User: The target is the anti-sigma factor antagonist from Nonomuraea.

Target sequence: MIVVTLSAHMTQRRNGLVLVLKGELDFSTTPRLLEAVSDALTGGTANLLIDAGGLTFCDSHGLEGLLEAQKRINRAGGSMELAHVHGRVRRVLDLSGLGRAFTIV

Starting nanobody, numbered sequentially along the chain: QVQLQESGGGTVQPGGSLKLSCSAAPEISSRIQVMGWFRQAPGQEREFVAGILWRSSFTYYADSVKGRFTISRDNAMNAVYLQMNSVKAEDTAVYYCAAVVTIPRSSPREEAIYWGQGTQVTVSS

The two are predicted to dock like this:
Amino acid sequence: MIVVTLSAHMTQRRNGLVLVLKGELDFSTTPRLLEAVSDALTGGTANLLIDAGGLTFCDSHGLEGLLEAQKRINRAGGSMELAHVHGRVRRVLDLSGLGRAFTIV
Amino acid sequence: QVQLQESGGGTVQPGGSLKLSCSAAPEISSRIQVMGWFRQAPGQEREFVAGILWRSSFTYYADSVKGRFTISRDNAMNAVYLQMNSVKAEDTAVYYCAAVVTIPRSSPREEAIYWGQGTQVTVSS
């Protein structure tokens, strides 16, 4: 049995569409992130806020997934924001210098 | 034990070029997530210069060096390079190689950062 370690669900909030992440973003779970982003873009949304408050782990595959998500959103004419980045995910972004590639709010 | 070993620093004239190298020790090479370069000028905080995601080779840069510096890697040598072109006086700094690696058998999963000892780059006429 394979245990899914990432929840990625879309919700509508006052300031627009939000993708809420919970769990771990890595090689095995990045496809779930990208599927959710593609669904949002197919629905006509260009701007997306990713709520990373429940994200407990993100490795280089996860970072690549976030970069690809941003690329897809940018190509659709929108922008991607990351919210509630904290803990070890914040530390990896800070230590890698890759936080500069994202809009973190 | 040296985990990251830098080379290539020196003095260069404004507008010139210099190439920095950094090799990772074999005991950490399989766990590298990201490698990159930071720099620190006297009296300033260490600042990010360029980075590369290890598996995809995706590269990213600080705005101040984009278009002038290129980061690259050599898969066979477990090494990362920084090609510095069109250098300016404000590029004068100690350049540090850094690697973010996973810690084996950690629970919860954790990362460590390794730093090189630094190599001086001086841009002067």
């Amino acid at each position: 049995m394979i245990v899914v370690t990432l929840s990625a669900h879309m919700t509508q909030r006052r300031n627009g569409l939000v993708l809420v992440l919970k769990g771990e973003l890595d090689f095995s779970t990045t496809p779930r992130l990208l599927e959710a982003v593609s669904d949002a873009l197919t629905g006509g949304t260009a701007n997306l806020l990713i709520d990373a408050g429940g994200l407990t782990f993100c490795d280089s595959h996860g970072l690549e997934g976030l970069l690809e998500a941003q690329k897809r959103i940018n190509r659709a004419g929108g922008s991607m924001e990351l919210a509630h980045v904290h803990g070890r995910v914040r530390r990896v972004l800070d230590l890698s210098g890759l936080g500069r590639a994202f809009t973190i709010v | 034990q040296v985990q990251l070993q830098e080379s290539g620093g020196g003095t260069v004239q404004p507008g010139g070029s210099l190439k920095l190298s950094c090799s990772a020790a074999p005991e950490i090479s399989s766990r590298i997530q990201v490698m990159g370069w930071f720099r620190q000028a006297p009296g300033q905080e260490r600042e990010f210069v360029a980075g590369i995601l290890w598996r995809s080779s995706f590269t990213y840069y600080a705005d101040s060096v984009k278009g002038r510096f290129t980061i690259s890697r050599d898969n066979a040598m477990n090494a990362v390079y920084l090609q510095m072109n069109s250098v300016k006086a404000e590029d004068t700094a100690v350049y540090y190689c850094a690697a973010v690696v996973t810690i084996p058998r950690s629970s919860p999963r954790e990362e460590a950062i390794y730093w090189g000892q630094g190599t001086q780059v001086t841009v002067s006429s």

All structures and binding effects discussed here are computed predictions, not laboratory measurements.

The first step changes the binder's tyrosine 60 to proline, arginine 109 to asparagine and glutamate 111 to proline. What happens?

Model: In CDR2, Tyr60 hydrogen-bonds to the target's Ser96 backbone. In CDR3, Arg109 forms salt bridges with target Glu24 and Asp26, while Glu111 lies against Phe57 and Val92. Predicted binding is weaker after the substitutions, so the starting design remains the incumbent. Pro60 only grazes the target and the other two lose steady contact, though their separate costs are unknown.

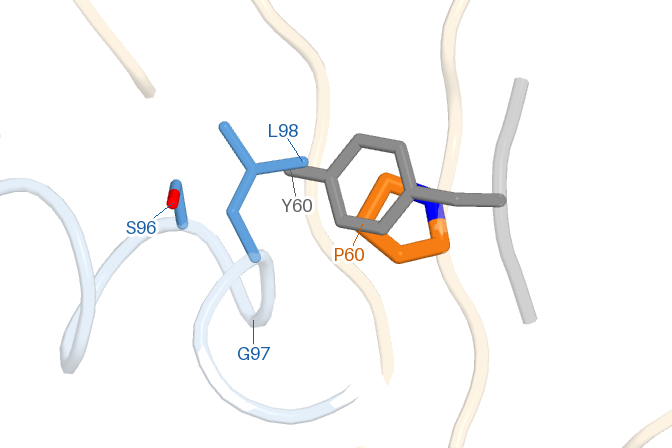
Tyrosine 60 to proline, with the old side chain gray, the new one orange, and target Ser96, Gly97 and Leu98 blue. Dashes in these pictures mark polar contacts in a single prediction; the text counts only contacts that most of the models share.

User: What about phenylalanine 58 to proline?

Model: This CDR2 ring rests on target Leu67. Predicted binding is essentially unchanged, and the incumbent stays. Pro58 merely brushes target Glu64, so either the ring contributes little or new contacts elsewhere compensate.

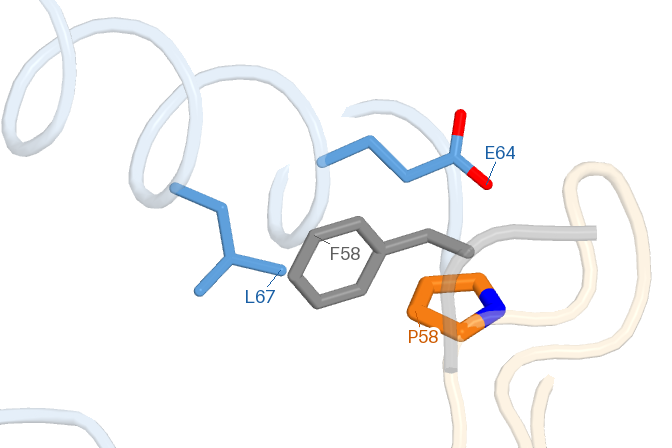
Phenylalanine 58 to proline, beside target Glu64 and Leu67.

User: And leucine 53 to tryptophan?

Model: Leu53, also in CDR2, touches target Glu64 and Leu98. The modelled interface deteriorates, and leucine is retained. No reliable binding arrangement emerges, so contacts cannot explain the result; tryptophan may simply be too bulky.

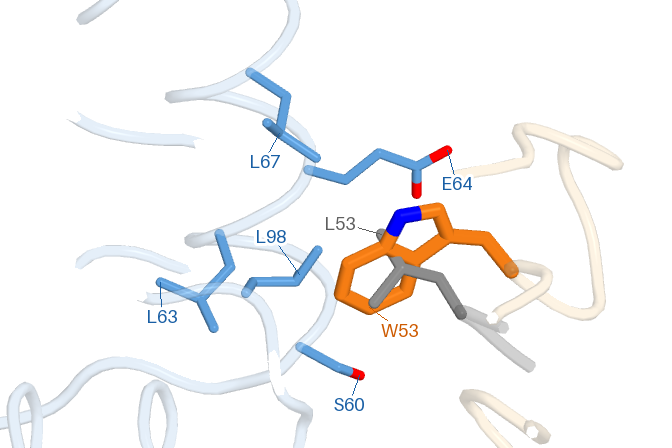
Leucine 53 to tryptophan, among target Ser60, Leu63, Glu64, Leu67 and Leu98.

User: How does glutamate 111 to isoleucine fare?

Model: Glu111 meets target Phe57 and Val92, and its backbone hydrogen-bonds to Arg91. Predicted binding is stronger, making this the new incumbent. Ile111 sits against target Arg91 and Val92, and the binder's neighboring Glu110 gains a salt bridge to Arg91. A branched hydrocarbon probably suits this largely nonpolar patch better than a carboxylate, which is costly to shield from water.

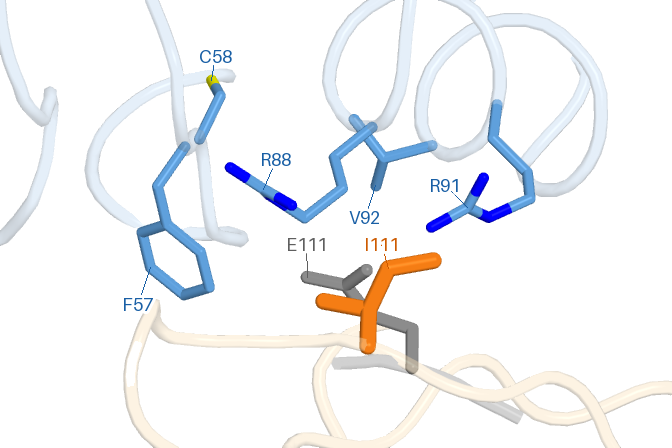
Glutamate 111 to isoleucine, near target Phe57, Arg91 and Val92.

User: What does tyrosine 60 to phenylalanine do?

Model: Tyr60 lies along target Ser96, Gly97 and Leu98, hydrogen-bonding to the Ser96 backbone. The substitution gives weaker predicted binding and is dropped. Phe60 still touches Gly97 and Leu98 but lacks the hydroxyl, suggesting that the hydrogen bond matters.

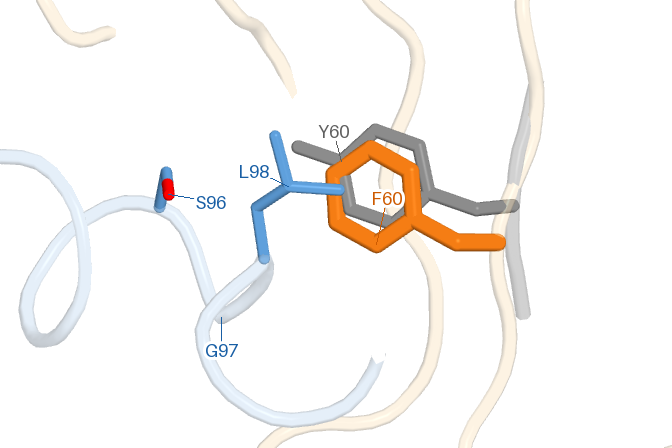
Tyrosine 60 to phenylalanine, alongside target Ser96, Gly97 and Leu98.

User: This step pairs serine 56 to threonine with phenylalanine 58 to methionine. What follows?

Model: In CDR2, Ser56 hydrogen-bonds to target Glu64, and Phe58 leans on Leu67. The modelled interface deteriorates, so neither is kept. Met58 still reaches Leu67, while Thr56 touches Glu64 without the hydrogen bond. That loss is a plausible cause, but the pair does not isolate it.

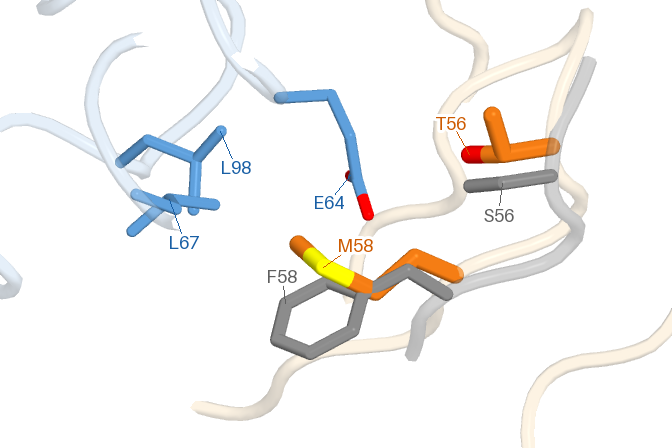
Serine 56 to threonine and phenylalanine 58 to methionine, with target Glu64, Leu67 and Leu98.

User: What about glutamate 110 to leucine with isoleucine 111 to threonine?

Model: Glu110 forms salt bridges with target Arg88 and Arg91, and Ile111 contacts Arg91 and Val92. Predicted binding is much weaker, and the incumbent stands. Leu110 touches Arg88 but cannot pair with its charge, Thr111 keeps only Val92, and the binder's Arg109 loses its backbone hydrogen bond to Arg88. Losses of charge pairing and nonpolar contact probably add up.

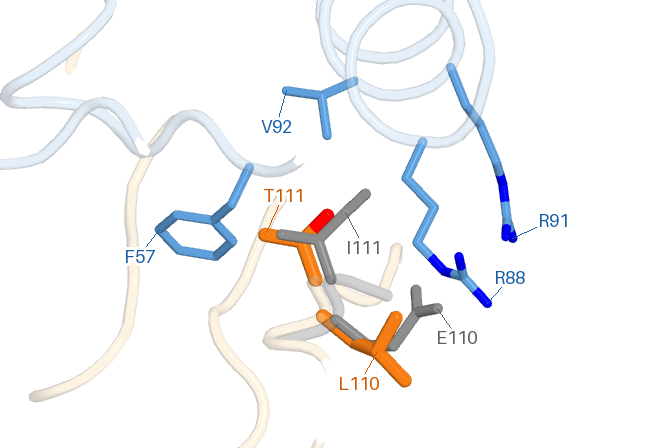
Glutamate 110 to leucine and isoleucine 111 to threonine, near target Arg88, Arg91 and Val92.

User: And serine 57 to glycine with valine 100 to leucine?

Model: The binder's Ser57 has no lasting contact with the target, while Val100 in CDR3 touches target Leu95. The modelled interface improves, and both substitutions enter the incumbent. Leu100 spans target Leu95 and Ser96, and binder Ile111 picks up target Asp59. Leucine's longer reach may explain the gain, although Gly57, still out of contact, could help by altering its loop.

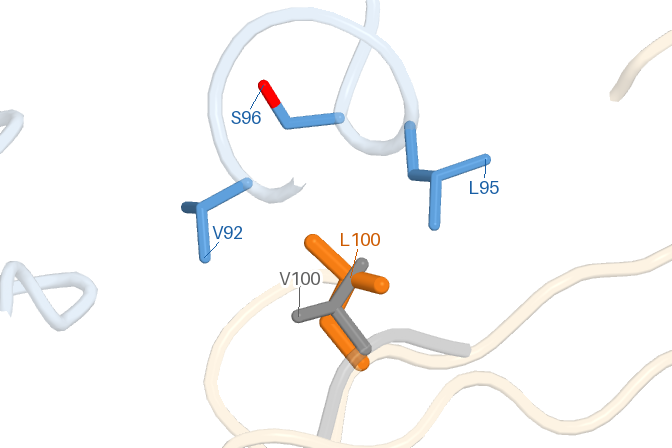
Valine 100 to leucine, beside target Val92, Leu95 and Ser96.

User: What comes of leucine 53 to aspartate, serine 56 to tyrosine and isoleucine 113 to threonine?

Model: Leu53 contacts target Glu64 and Leu98, Ser56 hydrogen-bonds to Glu64, and Ile113 in CDR3 rests on Leu95. Far weaker predicted binding leaves the incumbent in place. The binder's placement is too uncertain to assign contacts. Repulsion between Asp53 and target Glu64 is one possibility, but any of the three could contribute.

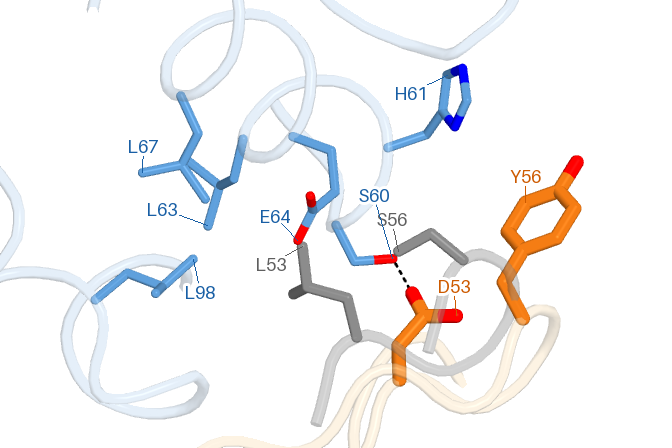
Leucine 53 to aspartate and serine 56 to tyrosine, with target His61, Glu64, Leu67 and Leu98.

User: How about valine 34 to isoleucine, leucine 53 to phenylalanine and phenylalanine 58 to arginine?

Model: Val34 in CDR1 touches target Ser96, Leu53 meets Glu64 and Leu98, and Phe58 meets Leu67. Together the substitutions make predicted binding stronger, and all are carried forward. Phe53 spreads across target Ser60, Leu63, Glu64, Leu67 and Leu98, Ile34 shifts to Ser60, and Arg58 maintains the Leu67 contact. The phenyl ring plausibly fills a space too tight for tryptophan, though it cannot take sole credit.

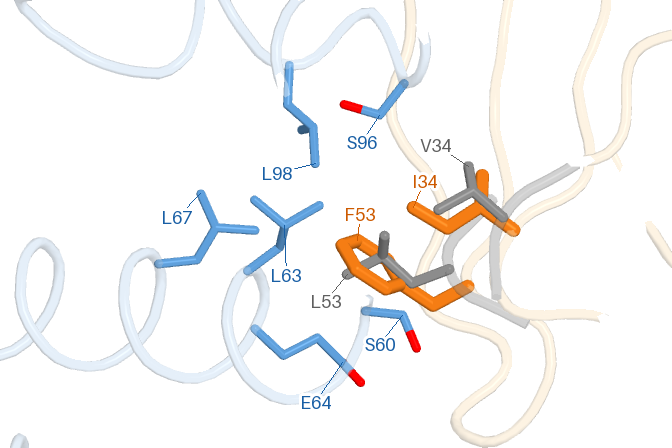
Leucine 53 to phenylalanine and valine 34 to isoleucine, among target Ser60, Leu63, Glu64, Leu67, Ser96 and Leu98.

User: This step changes glutamine 33 to asparagine and isoleucine 111 to tyrosine. What is the effect?

Model: Gln33 in CDR1 hydrogen-bonds to the side chain and backbone of target Ser60. Ile111 now lies against target Phe57, Asp59 and Val92, with a backbone bond to Arg91. The modelled interface deteriorates, and the pair is discarded. Asn33 preserves the Ser60 bonds, and Tyr111 adds hydrogen bonds to the target backbone at Cys58, Asp59 and Ser60, so these contacts do not explain the decline. Binder Leu100 does lose target Ser96, perhaps reflecting a disturbed fit.

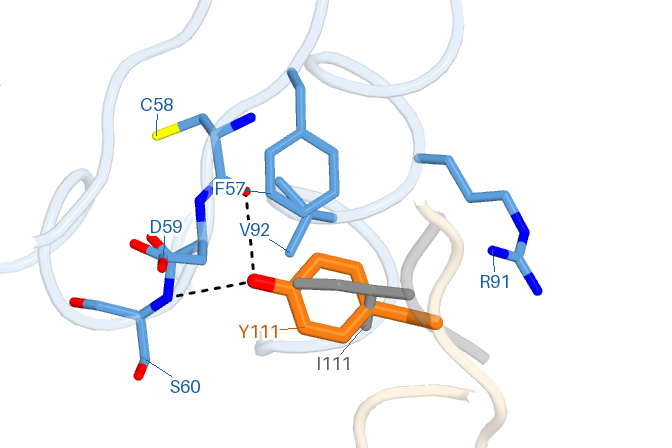
Isoleucine 111 to tyrosine, with target Phe57, Cys58, Asp59, Ser60, Arg91 and Val92.

User: What about phenylalanine 53 to leucine with arginine 58 to lysine?

Model: Phe53 covers the target helix from Ser60 to Leu67, plus Leu98, and Arg58 touches Leu67. Predicted binding becomes weaker, so the incumbent holds. Leu53 reaches only Glu64, Lys58 scarcely meets Leu67, and binder Ile34 loses Ser60. This supports a role for the ring at 53, again without isolating it.

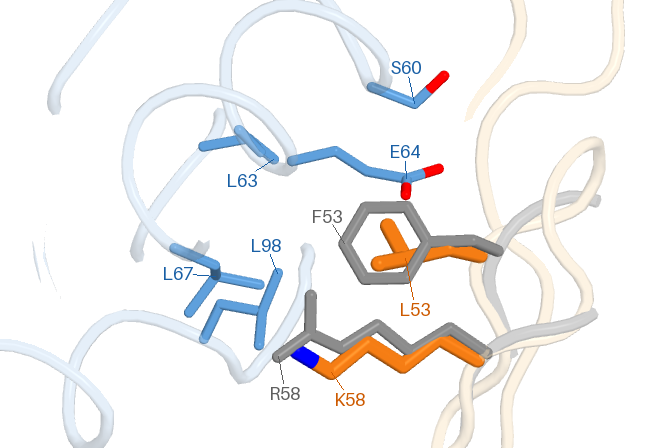
Phenylalanine 53 to leucine and arginine 58 to lysine, near target Ser60, Leu63, Glu64, Leu67 and Leu98.

User: And arginine 58 to isoleucine?

Model: Arg58 lies against target Leu67. The modelled interface is about as good as before, and arginine stays. Ile58 makes only glancing contact with target Glu64. As with proline earlier, this position's hold on Leu67 seems dispensable.

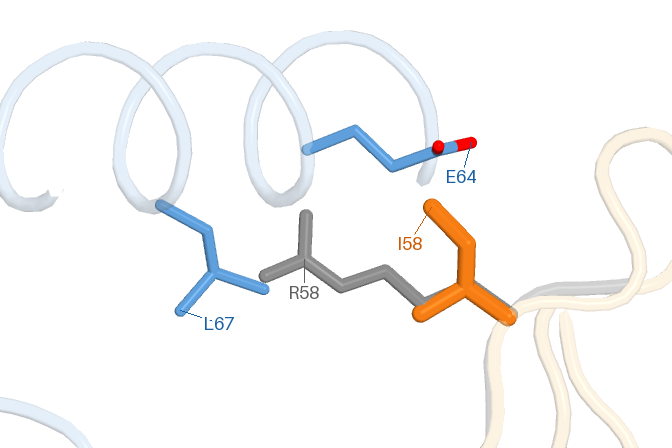
Arginine 58 to isoleucine, beside target Glu64 and Leu67.

User: What happens with proline 108 to aspartate and arginine 109 to histidine?

Model: Pro108 in CDR3 rests on target Arg88, while Arg109 pairs with Glu24 and Asp26 and touches Phe57. Predicted binding is weaker, and neither is adopted. Asp108 hardly reaches Arg88. His109 keeps Phe57 and hydrogen-bonds to Glu24, but the salt bridges disappear. A shorter, mostly neutral histidine probably serves this acidic patch poorly, and losing proline may also loosen the loop.

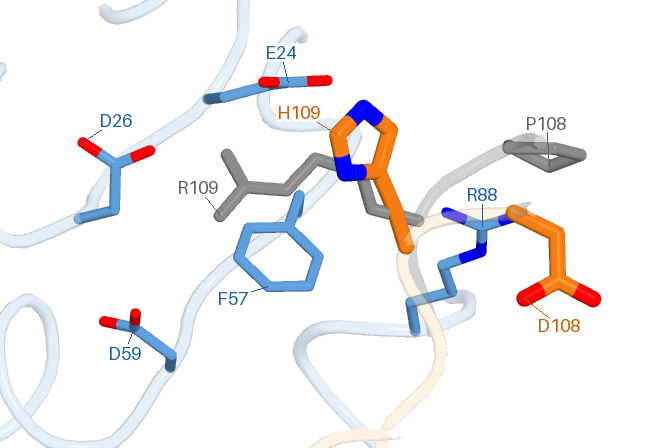
Proline 108 to aspartate and arginine 109 to histidine, with target Glu24, Asp26, Phe57 and Arg88.

User: How do serine 56 to lysine, arginine 58 to serine and arginine 109 to lysine fare?

Model: Ser56 bonds to target Glu64 and Arg58 touches Leu67, while Arg109 has its salt bridges and a backbone bond to Arg88. The modelled interface deteriorates, leaving the incumbent unchanged. Lys109 preserves the salt bridges but loses the backbone bond, Lys56 only skims Glu64, and Ser58 has no stable contact. The missing hydrogen bonds may be responsible, so lysine at 109 cannot be judged separately.

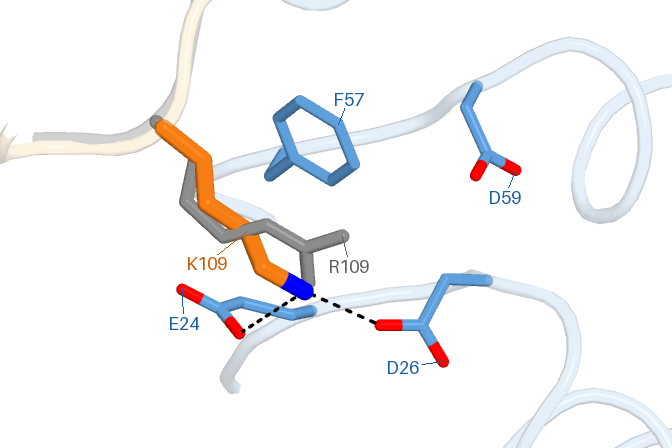
Arginine 109 to lysine, near target Glu24, Asp26, Phe57 and Asp59.

User: What about leucine 100 to serine, proline 108 to threonine and isoleucine 111 to glycine?

Model: Leu100 contacts target Leu95 and Ser96, Pro108 meets Arg88, and Ile111 covers Phe57, Asp59 and Val92. The modelled interface deteriorates sharply, and all three are rejected. Ser100 and Thr108 lose steady contact, Gly111 just brushes Leu95, and binder Arg109 loses its salt bridges. Stripping nonpolar bulk from CDR3 likely unseats the loop, and new salt bridges from binder Arg58 to target Glu64 and Glu68 do not make up for it.

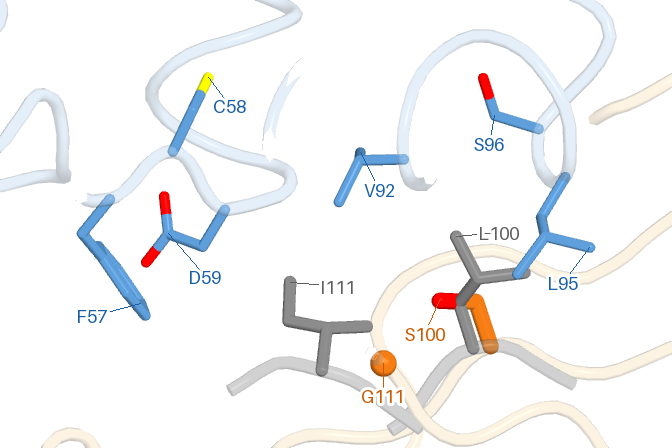
Leucine 100 to serine and isoleucine 111 to glycine, with target Phe57, Asp59, Val92, Leu95 and Ser96.

User: And leucine 100 to tyrosine?

Model: Leu100 sits against target Leu95 and Ser96. With tyrosine, predicted binding is weaker, so leucine remains. Tyr100 keeps both contacts and adds a hydrogen bond to the Leu95 backbone, which leaves the decline unexplained. Accommodating a large ring with a polar tip may cost more than that bond returns.

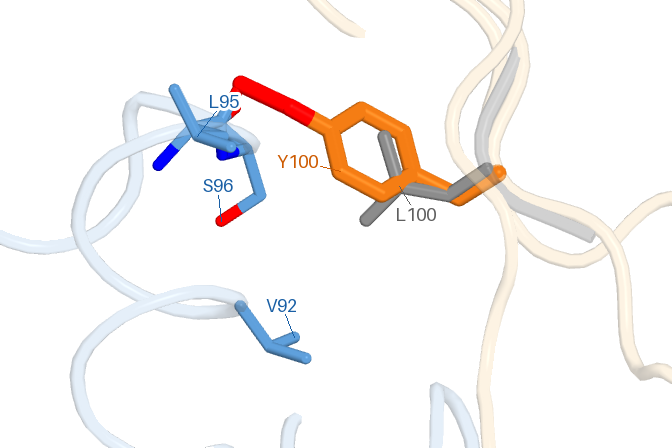
Leucine 100 to tyrosine, beside target Val92, Leu95 and Ser96.

User: Which design is best overall?

Model: It is the incumbent carrying valine 34 to isoleucine, leucine 53 to phenylalanine, serine 57 to glycine, phenylalanine 58 to arginine, valine 100 to leucine and glutamate 111 to isoleucine. Its predicted binding is much stronger than the starting design's, and its interface is modelled with confidence.

Final sequence: QVQLQESGGGTVQPGGSLKLSCSAAPEISSRIQIMGWFRQAPGQEREFVAGIFWRSGRTYYADSVKGRFTISRDNAMNAVYLQMNSVKAEDTAVYYCAALVTIPRSSPREIAIYWGQGTQVTVSS

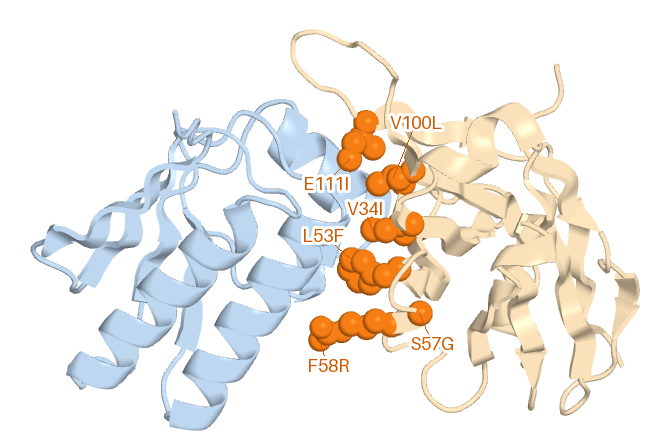
The whole final complex, with the target pale blue, the binder pale orange, and side chains that differ from the start as orange spheres.

User: What does this target want from a binder?

Model: The predictions favor nonpolar side chains sized to their patches. The clearest case is isoleucine at binder position 111, against target Phe57 and Val92. Phenylalanine at 53, against target Leu63, Leu67 and Leu98, and leucine at 100, against Leu95, also appear favored, though both arrive with other substitutions. The binder's Ile34, Phe48, Pro108, Glu110 and Ile113 supply surrounding contacts.

The favored polar anchors are Tyr60, whose hydroxyl reaches the target's Ser96 backbone, and a long, positive Arg109 facing target Glu24 and Asp26. Gln33 and Ser56 add hydrogen bonds to target Ser60 and Glu64 respectively, while binder position 58 appears tolerant.

The predictions disfavor tryptophan at 53, tyrosine at 100 and removal of the hydroxyl at 60, along with combinations that put an acid at 53 or strip CDR3 of its nonpolar bulk or salt bridges. Extra hydrogen bonds from a bulkier residue do not guarantee stronger predicted binding.